# A nanobody on the helices of prefoldin subunit beta

The surface of prefoldin subunit beta covered by this binder is formed by two helical stretches, one near each end of the chain. It mixes hydrophobic side chains with glutamines and charged residues. The binder is a 113-residue nanobody (VHH) that meets it mainly through CDR1 and CDR2.

Target sequence: MTDLTQEQRTMVAQFQMYQQQMQNLLMQKESMKIQEVELQRAIEELSVTKQVSAYKITGSIMVSKPVQELKKELEEAKEDIGVRLKSVEATEARFESKLKELQSKLTEALK

Starting nanobody: QVQLVESGGGLVQPGRSLRLSCAASGYKLQFNHNAWYRQAPGKQRELVASISFLDIANYADSVKGRFTISRDNGKNTVYLQMNSLKPEDTAVYYCNVGGRKYWGQGTQVTVSS

Predicted complex (target, then binder):
């Protein structure tokens, strides 16, 4: 294996940094998608219930709320997650682009 | 949450071929070190093949020239093409990423003489 130049070692360090940031971002994205699915399931249950009120879990307590108010709150929360997911996806694309650039430069340098 | 799902194992006669697949979610295989390990009954798990983020592959001596590791970045999937299979290749094959951090459940390969 040929020894790496200082410039190449710097590129490897940058690659490793973006690789870690990408993995952290993917974990965040997965968590947000799970929250979105959970909100959708809750909205579906509230849409078919005959109950007038339901309970919202907030931290360690349960708060009674009218079904129509809770449904509206959950729909707004789901929309907010959708907007935030688009931001995460844009950042993911930017990190991917930087990783591909570094990968290409390192591959060429090691020919 | 990282998930790795291996497939493509089975029972084959010596001299035949199998292709193993490992599909990943929650992890970008393109930018990471990917590996295949195997564990035969009564033996320790051993590295079979690896591929770096620079597409540099390494192989255990026992499989060189017969096995080929490859990656499809679009499908986020790593493959192990196993040719000229021998009874000694009988093992559970595991997909591994992130050094020793993430493992699949494994797929059984049995080469019956």
């Amino acid at each position: 294996m040929t020894d790496l130049t200082q410039e190449q070692r710097t590129m490897v360090a940058q690659f490793q940094m973006y690789q870690q940031q990408m993995q952290n971002l993917l974990m965040q994205k997965e968590s947000m998608k799970i929250q979105e699915v959970e909100l959708q399931r809750a909205i579906e249950e509230l849409s078919v219930t005959k109950q007038v009120s339901a309970y919202k879990i907030t931290g360690s307590i349960m708060v009674s709320k009218p079904v129509q108010e809770l449904k509206k709150e959950l729909e707004e929360a789901k929309e907010d997650i959708g907007v935030r997911l688009k931001s995460v996806e844009a950042t993911e694309a930017r990190f991917e682009s930087k990783l591909k650039e570094l990968q290409s430069k390192l591959t060429e340098a090691l020919k | 949450q990282v998930q790795l799902v291996e497939s493509g194992g089975g029972l084959v006669q010596p001299g035949r071929s199998l292709r193993l697949s490992c599909a990943a979610s929650g992890y970008k295989l393109q930018f990471n070190h990917n590996a295949w390990y195997r564990q035969a009954p009564g033996k320790q798990r051993e590295l079979v093949a690896s591929i770096s983020f620079l597409d540099i592959a390494n192989y255990a001596d026992s499989v060189k020239g017969r096995f080929t590791i490859s990656r499809d970045n679009g499908k986020n999937t790593v493959y192990l093409q196993m040719n000229s299979l021998k009874p000694e290749d009988t093992a559970v094959y595991y997909c591994n990423v992130g050094g020793r951090k993430y493992w699949g459940q494994g797929t059984q390969v049995t080469v019956s003489s």

Numbering is sequential along each chain and follows no antibody scheme. All structures and outcomes here are computed, with no laboratory measurement behind them. Each step mutates the parent sequence, meaning the best design so far, and is compared with it.

## The hydrophobic contacts of CDR1 and CDR2

Step 1 evaluates F31->I in CDR1. This binder is predicted to bind far more weakly than the parent sequence. The original F31 lies against the target's F15, E96, L99, K100 and Q103, while its backbone hydrogen-bonds to the target's Q19. With isoleucine, no reliable binding pose emerges. A short, branched side chain probably cannot cover the area that the flat ring spans.

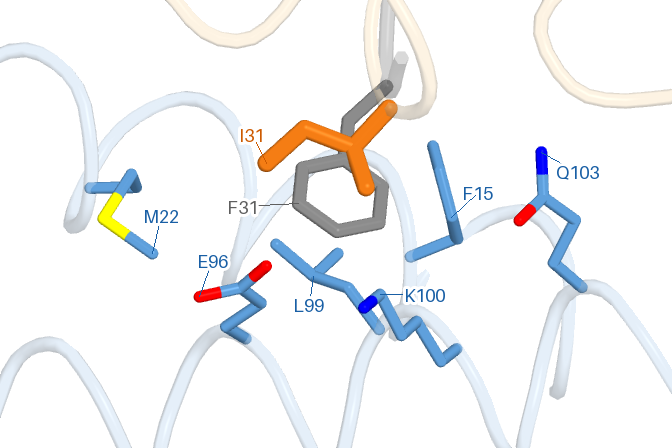
F31->I near the target's F15, L99 and Q103, with the old side chain in gray, the new one in orange and target residues in blue. Dashes in these pictures mark polar contacts in a single prediction; the discussion ignores those that don't recur across predictions.

In step 2, F53->L in CDR2 yields a binder expected to grip the target less firmly. F53 rests on the target's F15 and L106 and makes a backbone hydrogen bond to its Q103. Leucine is also hydrophobic, yet the variant cannot be placed with confidence, so no new contacts explain the loss.

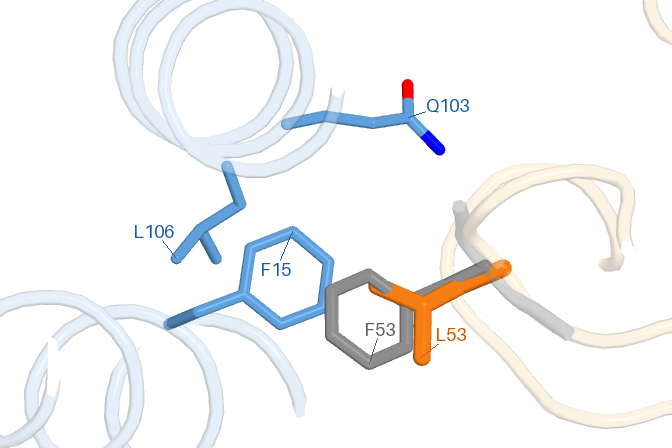
F53->L beside the target's F15, Q103 and L106.

Step 3 combines Y27->Q, F31->M and I56->F, and the variant's predicted affinity falls sharply. In the parent sequence, Y27 leans on the target's Q23, F31 bridges both helical stretches, and I56 has no lasting contact. The variant has no dependable pose. Loss of the F31 ring is a plausible cause, although it is not separated from the other mutations.

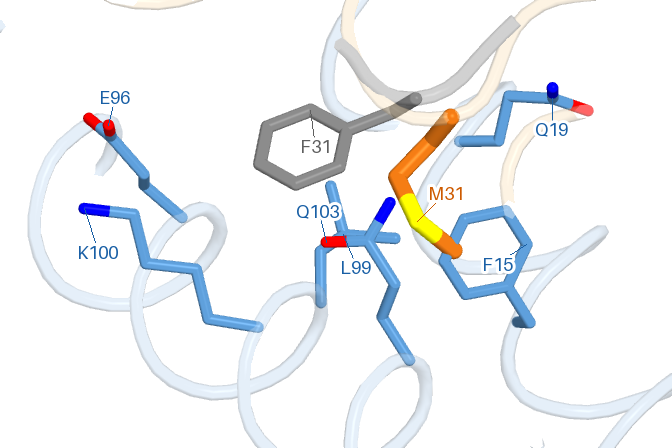
F31->M laid onto the earlier design's pose, among the target's F15, Q19, L99 and Q103.

For step 4, the mutation is L54->Q in CDR2, and the computed verdict is greatly weakened binding. L54 sits against the target's L106, whereas the glutamine variant finds no convincing pose. A polar amide may be a poor partner for this nonpolar part of the helix.

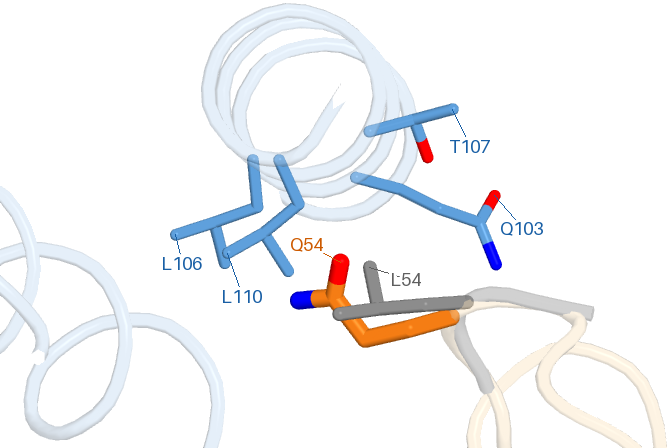
L54->Q laid onto the earlier design's pose, near the target's Q103, L106, T107 and L110.

One would expect the variant of step 5, K28->Y in CDR1, to bind more tightly than the parent sequence. K28 lies against the target's L26 and forms a salt bridge with its E92. Tyrosine keeps the L26 contact, adds one with the target's M22 and hydrogen-bonds to E92. The broader hydrophobic contact seems to outweigh the lost charge pair. Y28 is carried forward.

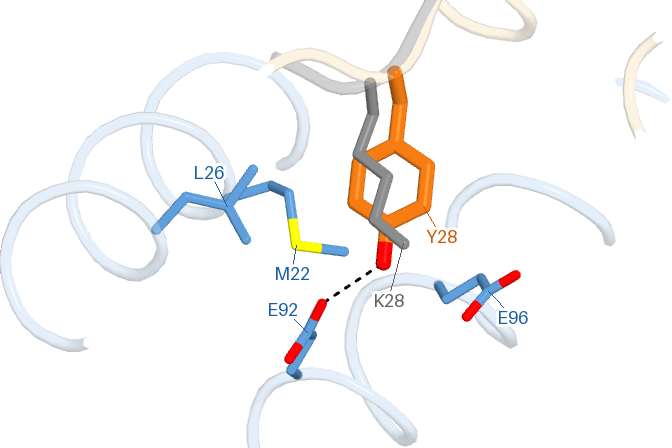
K28->Y with the target's M22, L26, E92 and E96.

Step 6, F31->W, can be thought of as a downgrade to predicted binding. Tryptophan retains the contacts with the target's F15, E96, L99 and K100 and the backbone bond to Q19, but loses Q103. The binder's Q30 also loses its hydrogen bonds to that glutamine, while its L54 comes to rest against it. The site appears to admit a larger ring only by disturbing the neighboring contacts.

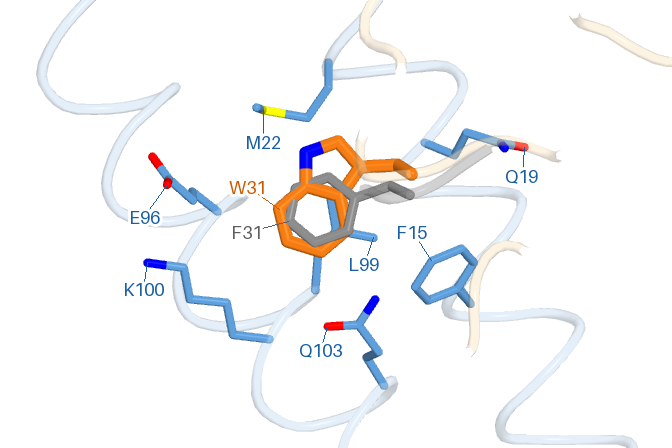
F31->W among the target's F15, E96, L99, K100 and Q103.

Step 7 evaluates F53->Y, which is predicted to bind much more weakly. The mutation adds only a hydroxyl to the ring that meets the target's F15 and L106, yet no trustworthy pose remains. That hydroxyl may be hard to accommodate among nonpolar neighbors.

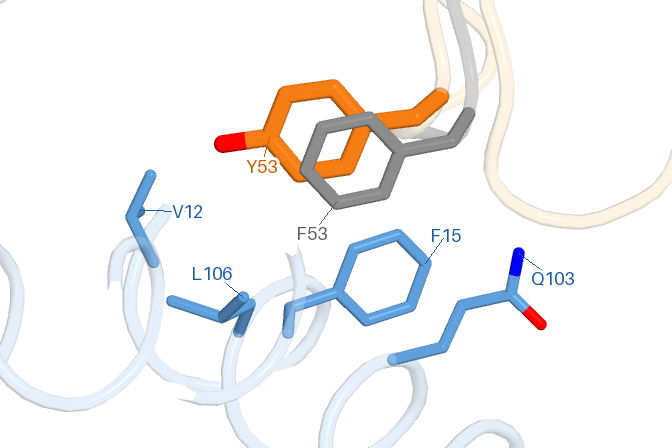
F53->Y laid onto the earlier design's pose, near the target's V12, F15, Q103 and L106.

## The CDR1 loop and its CDR2 neighbors

In step 8, Y27->R, Y28->L and F31->I yield a binder with a far looser predicted grip. The replaced rings touch the target at Q23 (from Y27), at M22, L26 and E92 (from Y28), and around F15 and L99 (from F31). The variant settles into no clear pose. F31->I is already damaging alone, so this says little about the other mutations.

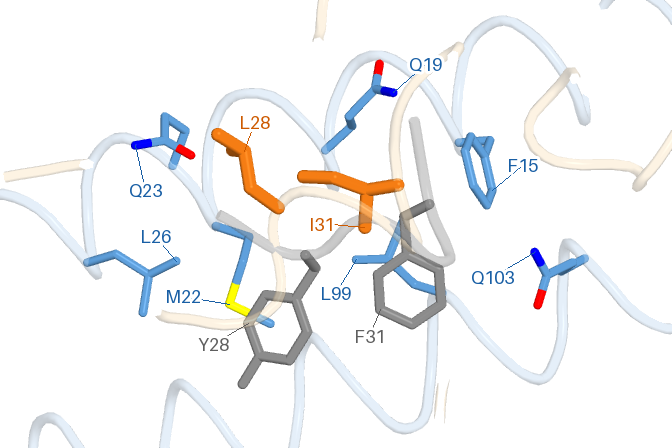
F31->I and Y28->L laid onto the earlier design's pose, near the target's F15, M22, L26 and L99.

With Q30->G in step 9, the computed affinity increases. The binder's Q30 hydrogen-bonds to the target's Q103 through both backbone and side chain, whereas glycine only grazes the target's Q19. Contacts shift along the loop. The binder's G26 gains a backbone bond to the target's E30. Its Y28 gives up the target's L26 and E92 but gains packing and a backbone bond at Q23, which the binder's Y27 no longer leans on. Glycine's flexibility may let CDR1 seat itself better along the helix. G30 joins Y28 in the parent sequence.

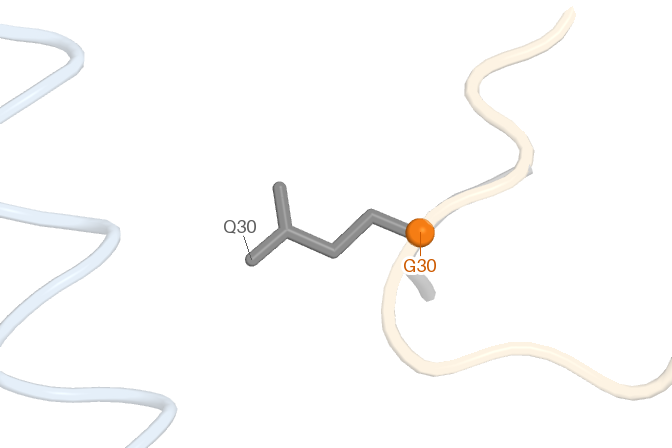
Q30->G, with the old binder laid onto the new pose and no target residue close enough to be drawn.

The mutations of step 10 are G26->D, F53->Q and L54->F, and the modelled result is weaker binding. The binder's D26 keeps the backbone bonds to the target's Q23 and E30 but brings a negative charge close to that glutamate. Its Q53 keeps the backbone bond to the target's Q103 and loses the contact with F15. The binder's L54 rests on Q103 in this parent sequence, and F54 touches both Q103 and L106. Charge repulsion and lost hydrophobic contact could each contribute.

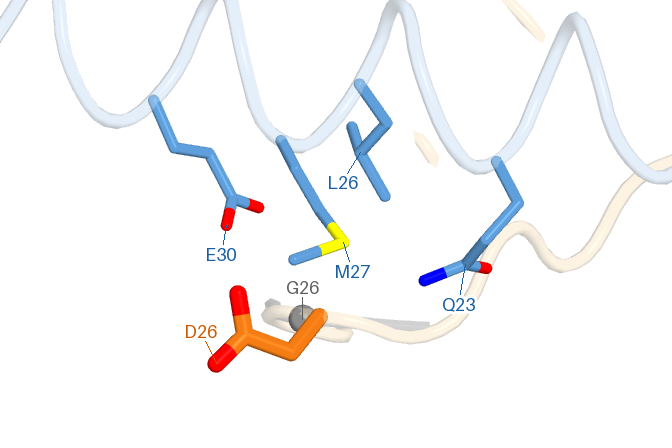
G26->D with the target's Q23, L26, M27 and E30.

One would expect L54->Y, in step 11, to bind far more weakly. Leucine lies against the target's Q103, but the tyrosine variant has no well-defined pose. Together with the glutamine result, this suggests that the position tolerates polar groups poorly, though tyrosine's bulk may also matter.

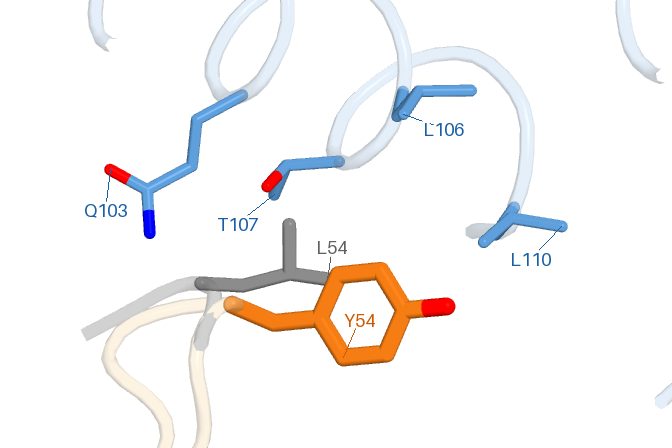
L54->Y near the target's Q103, L106, T107 and L110.

Step 12, combining G30->R, S52->N and D55->G, amounts to a large downgrade in predicted binding. Where glycine only brushes the target's Q19, arginine forms a salt bridge with its E96. The binder's D55, which in this parent sequence hydrogen-bonds to the target's Q103, loses that bond on becoming glycine. Position 52 has no steady contact in either form. Elsewhere, the binder's Y27 replaces Y28 against the target's Q23, and its L54 touches L106. The new salt bridge apparently cannot offset the other changes, whose individual costs are unresolved.

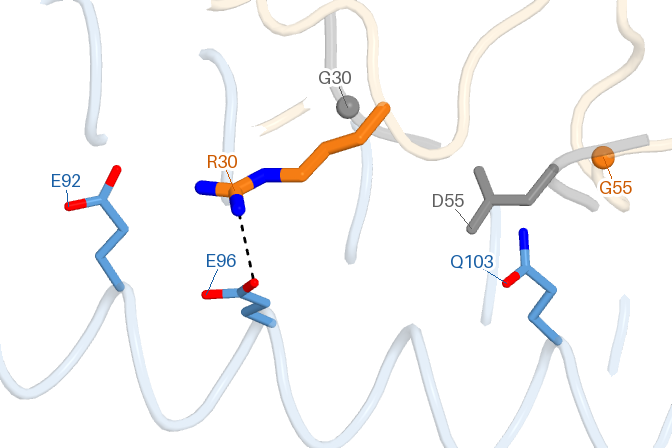
G30->R and D55->G with the target's E92, E96 and Q103.

## Position 53 and the polar contacts on either side

Step 13 evaluates S52->N, F53->A and the binder's CDR3 mutation R100->K. This binder is predicted to bind more strongly than the parent sequence. A53 keeps both the contact with the target's F15 and the backbone bond to its Q103, so the ring seems dispensable in this setting. Binder positions 52 and 100 make no sustained contact before or after, and the contacts do not explain the gain. All three mutations are carried forward.

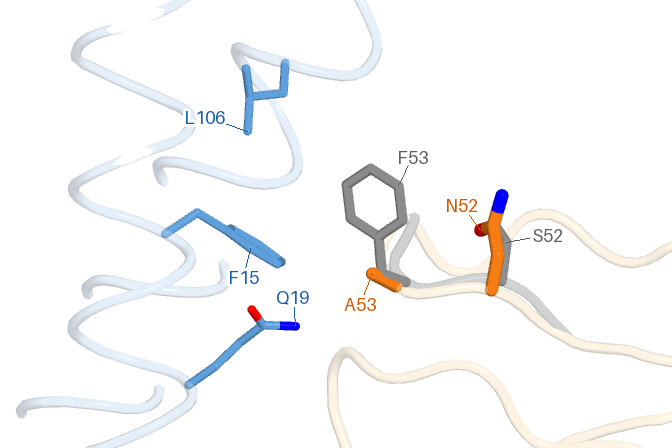
F53->A and S52->N near the target's F15, Q19 and L106.

In step 14, G26->E, N32->V and A53->V yield a binder expected to hold the target much less firmly. In the parent sequence, the G26 backbone bonds to the target's Q23 and E30, N32 hydrogen-bonds to its Q19, and A53 meets its F15 and Q103. No credible pose is found for the variant. Glutamate may be repelled by the target's E30, valine at 32 cannot make a side-chain hydrogen bond, and a branched residue at 53 may fit poorly. None of these explanations is isolated.

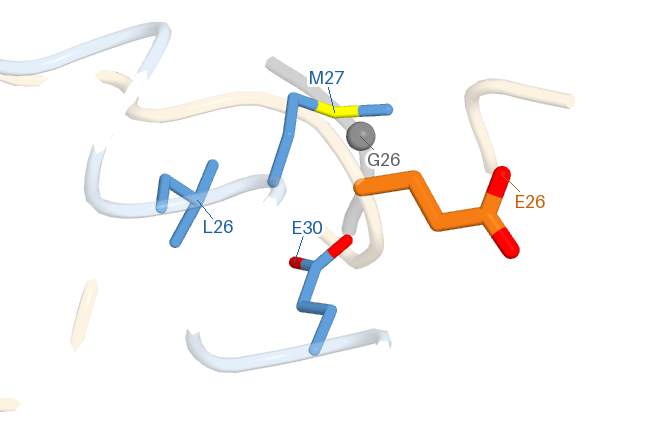
G26->E laid onto the earlier design's pose, near the target's L26, M27 and E30.

With A53->F in step 15, predicted affinity is roughly maintained. Phenylalanine touches the target's F15 and makes the backbone bond to its Q103, just as alanine does. This suggests that the gain in step 13 owes little to removing the ring and more to S52->N, R100->K or both. The parent sequence keeps A53.

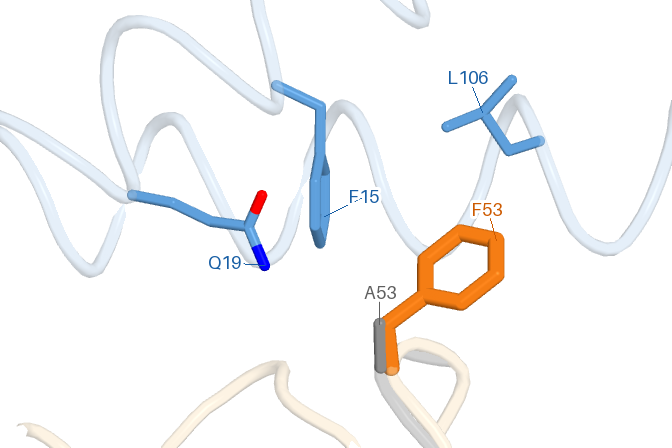
A53->F beside the target's F15, Q19 and L106.

The mutations of step 16 are Y28->E, N32->Y and D55->R, and computed binding is severely weakened. In the parent sequence, Y28 engages the target's M22 and Q23, N32 bonds to its Q19, and D55 bonds to its Q103. The variant cannot be positioned reliably. Charge against methionine, bulk near Q19 and charge reversal near Q103 are all possible causes.

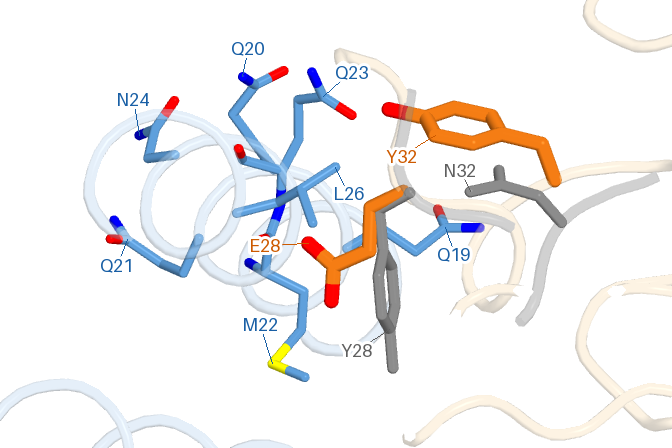
Y28->E and N32->Y laid onto the earlier design's pose, near the target's Q19, M22, Q23 and L26.

## What the target asks of a binder

The best design comes from step 13 and carries K28->Y, Q30->G, S52->N, F53->A and R100->K. It is predicted to bind far better than the starting nanobody, although its modelled interface is only moderately confident.

Final nanobody: QVQLVESGGGLVQPGRSLRLSCAASGYYLGFNHNAWYRQAPGKQRELVASINALDIANYADSVKGRFTISRDNGKNTVYLQMNSLKPEDTAVYYCNVGGKKYWGQGTQVTVSS

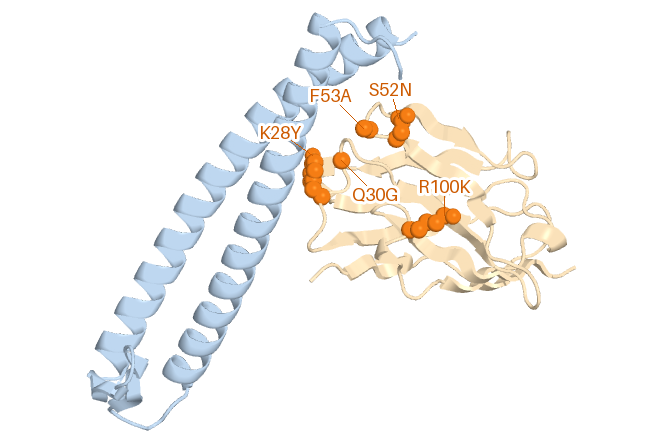
The whole final complex, with the target in pale blue, the binder in pale orange and side chains that differ from the start as orange spheres.

In CDR1, the predictions favor phenylalanine at binder position 31, set among the target's F15, E96, L99, K100 and Q103. Every variant replacing it fares worse. They also favor tyrosine at 28, against the target's M22, and glycine at 30. The binder's G26 and N32 supply hydrogen bonds to the target's Q23 and E30 and to its Q19, respectively, though neither is mutated alone.

In CDR2, the target's Q103 is the shared partner of the backbone at 53, leucine at 54 and aspartate at 55. Position 53 accepts alanine or phenylalanine against the target's F15, but leucine and tyrosine fare worse, so neither size nor hydrophobicity alone defines its preference.

The predictions argue against polar replacements for the binder's L54 and, less certainly, against acidic residues at binder position 26 near the target's E30. They give no reason to pursue salt bridges for their own sake, favoring instead well-fitted hydrophobic contacts supported by hydrogen bonds to the target's glutamines.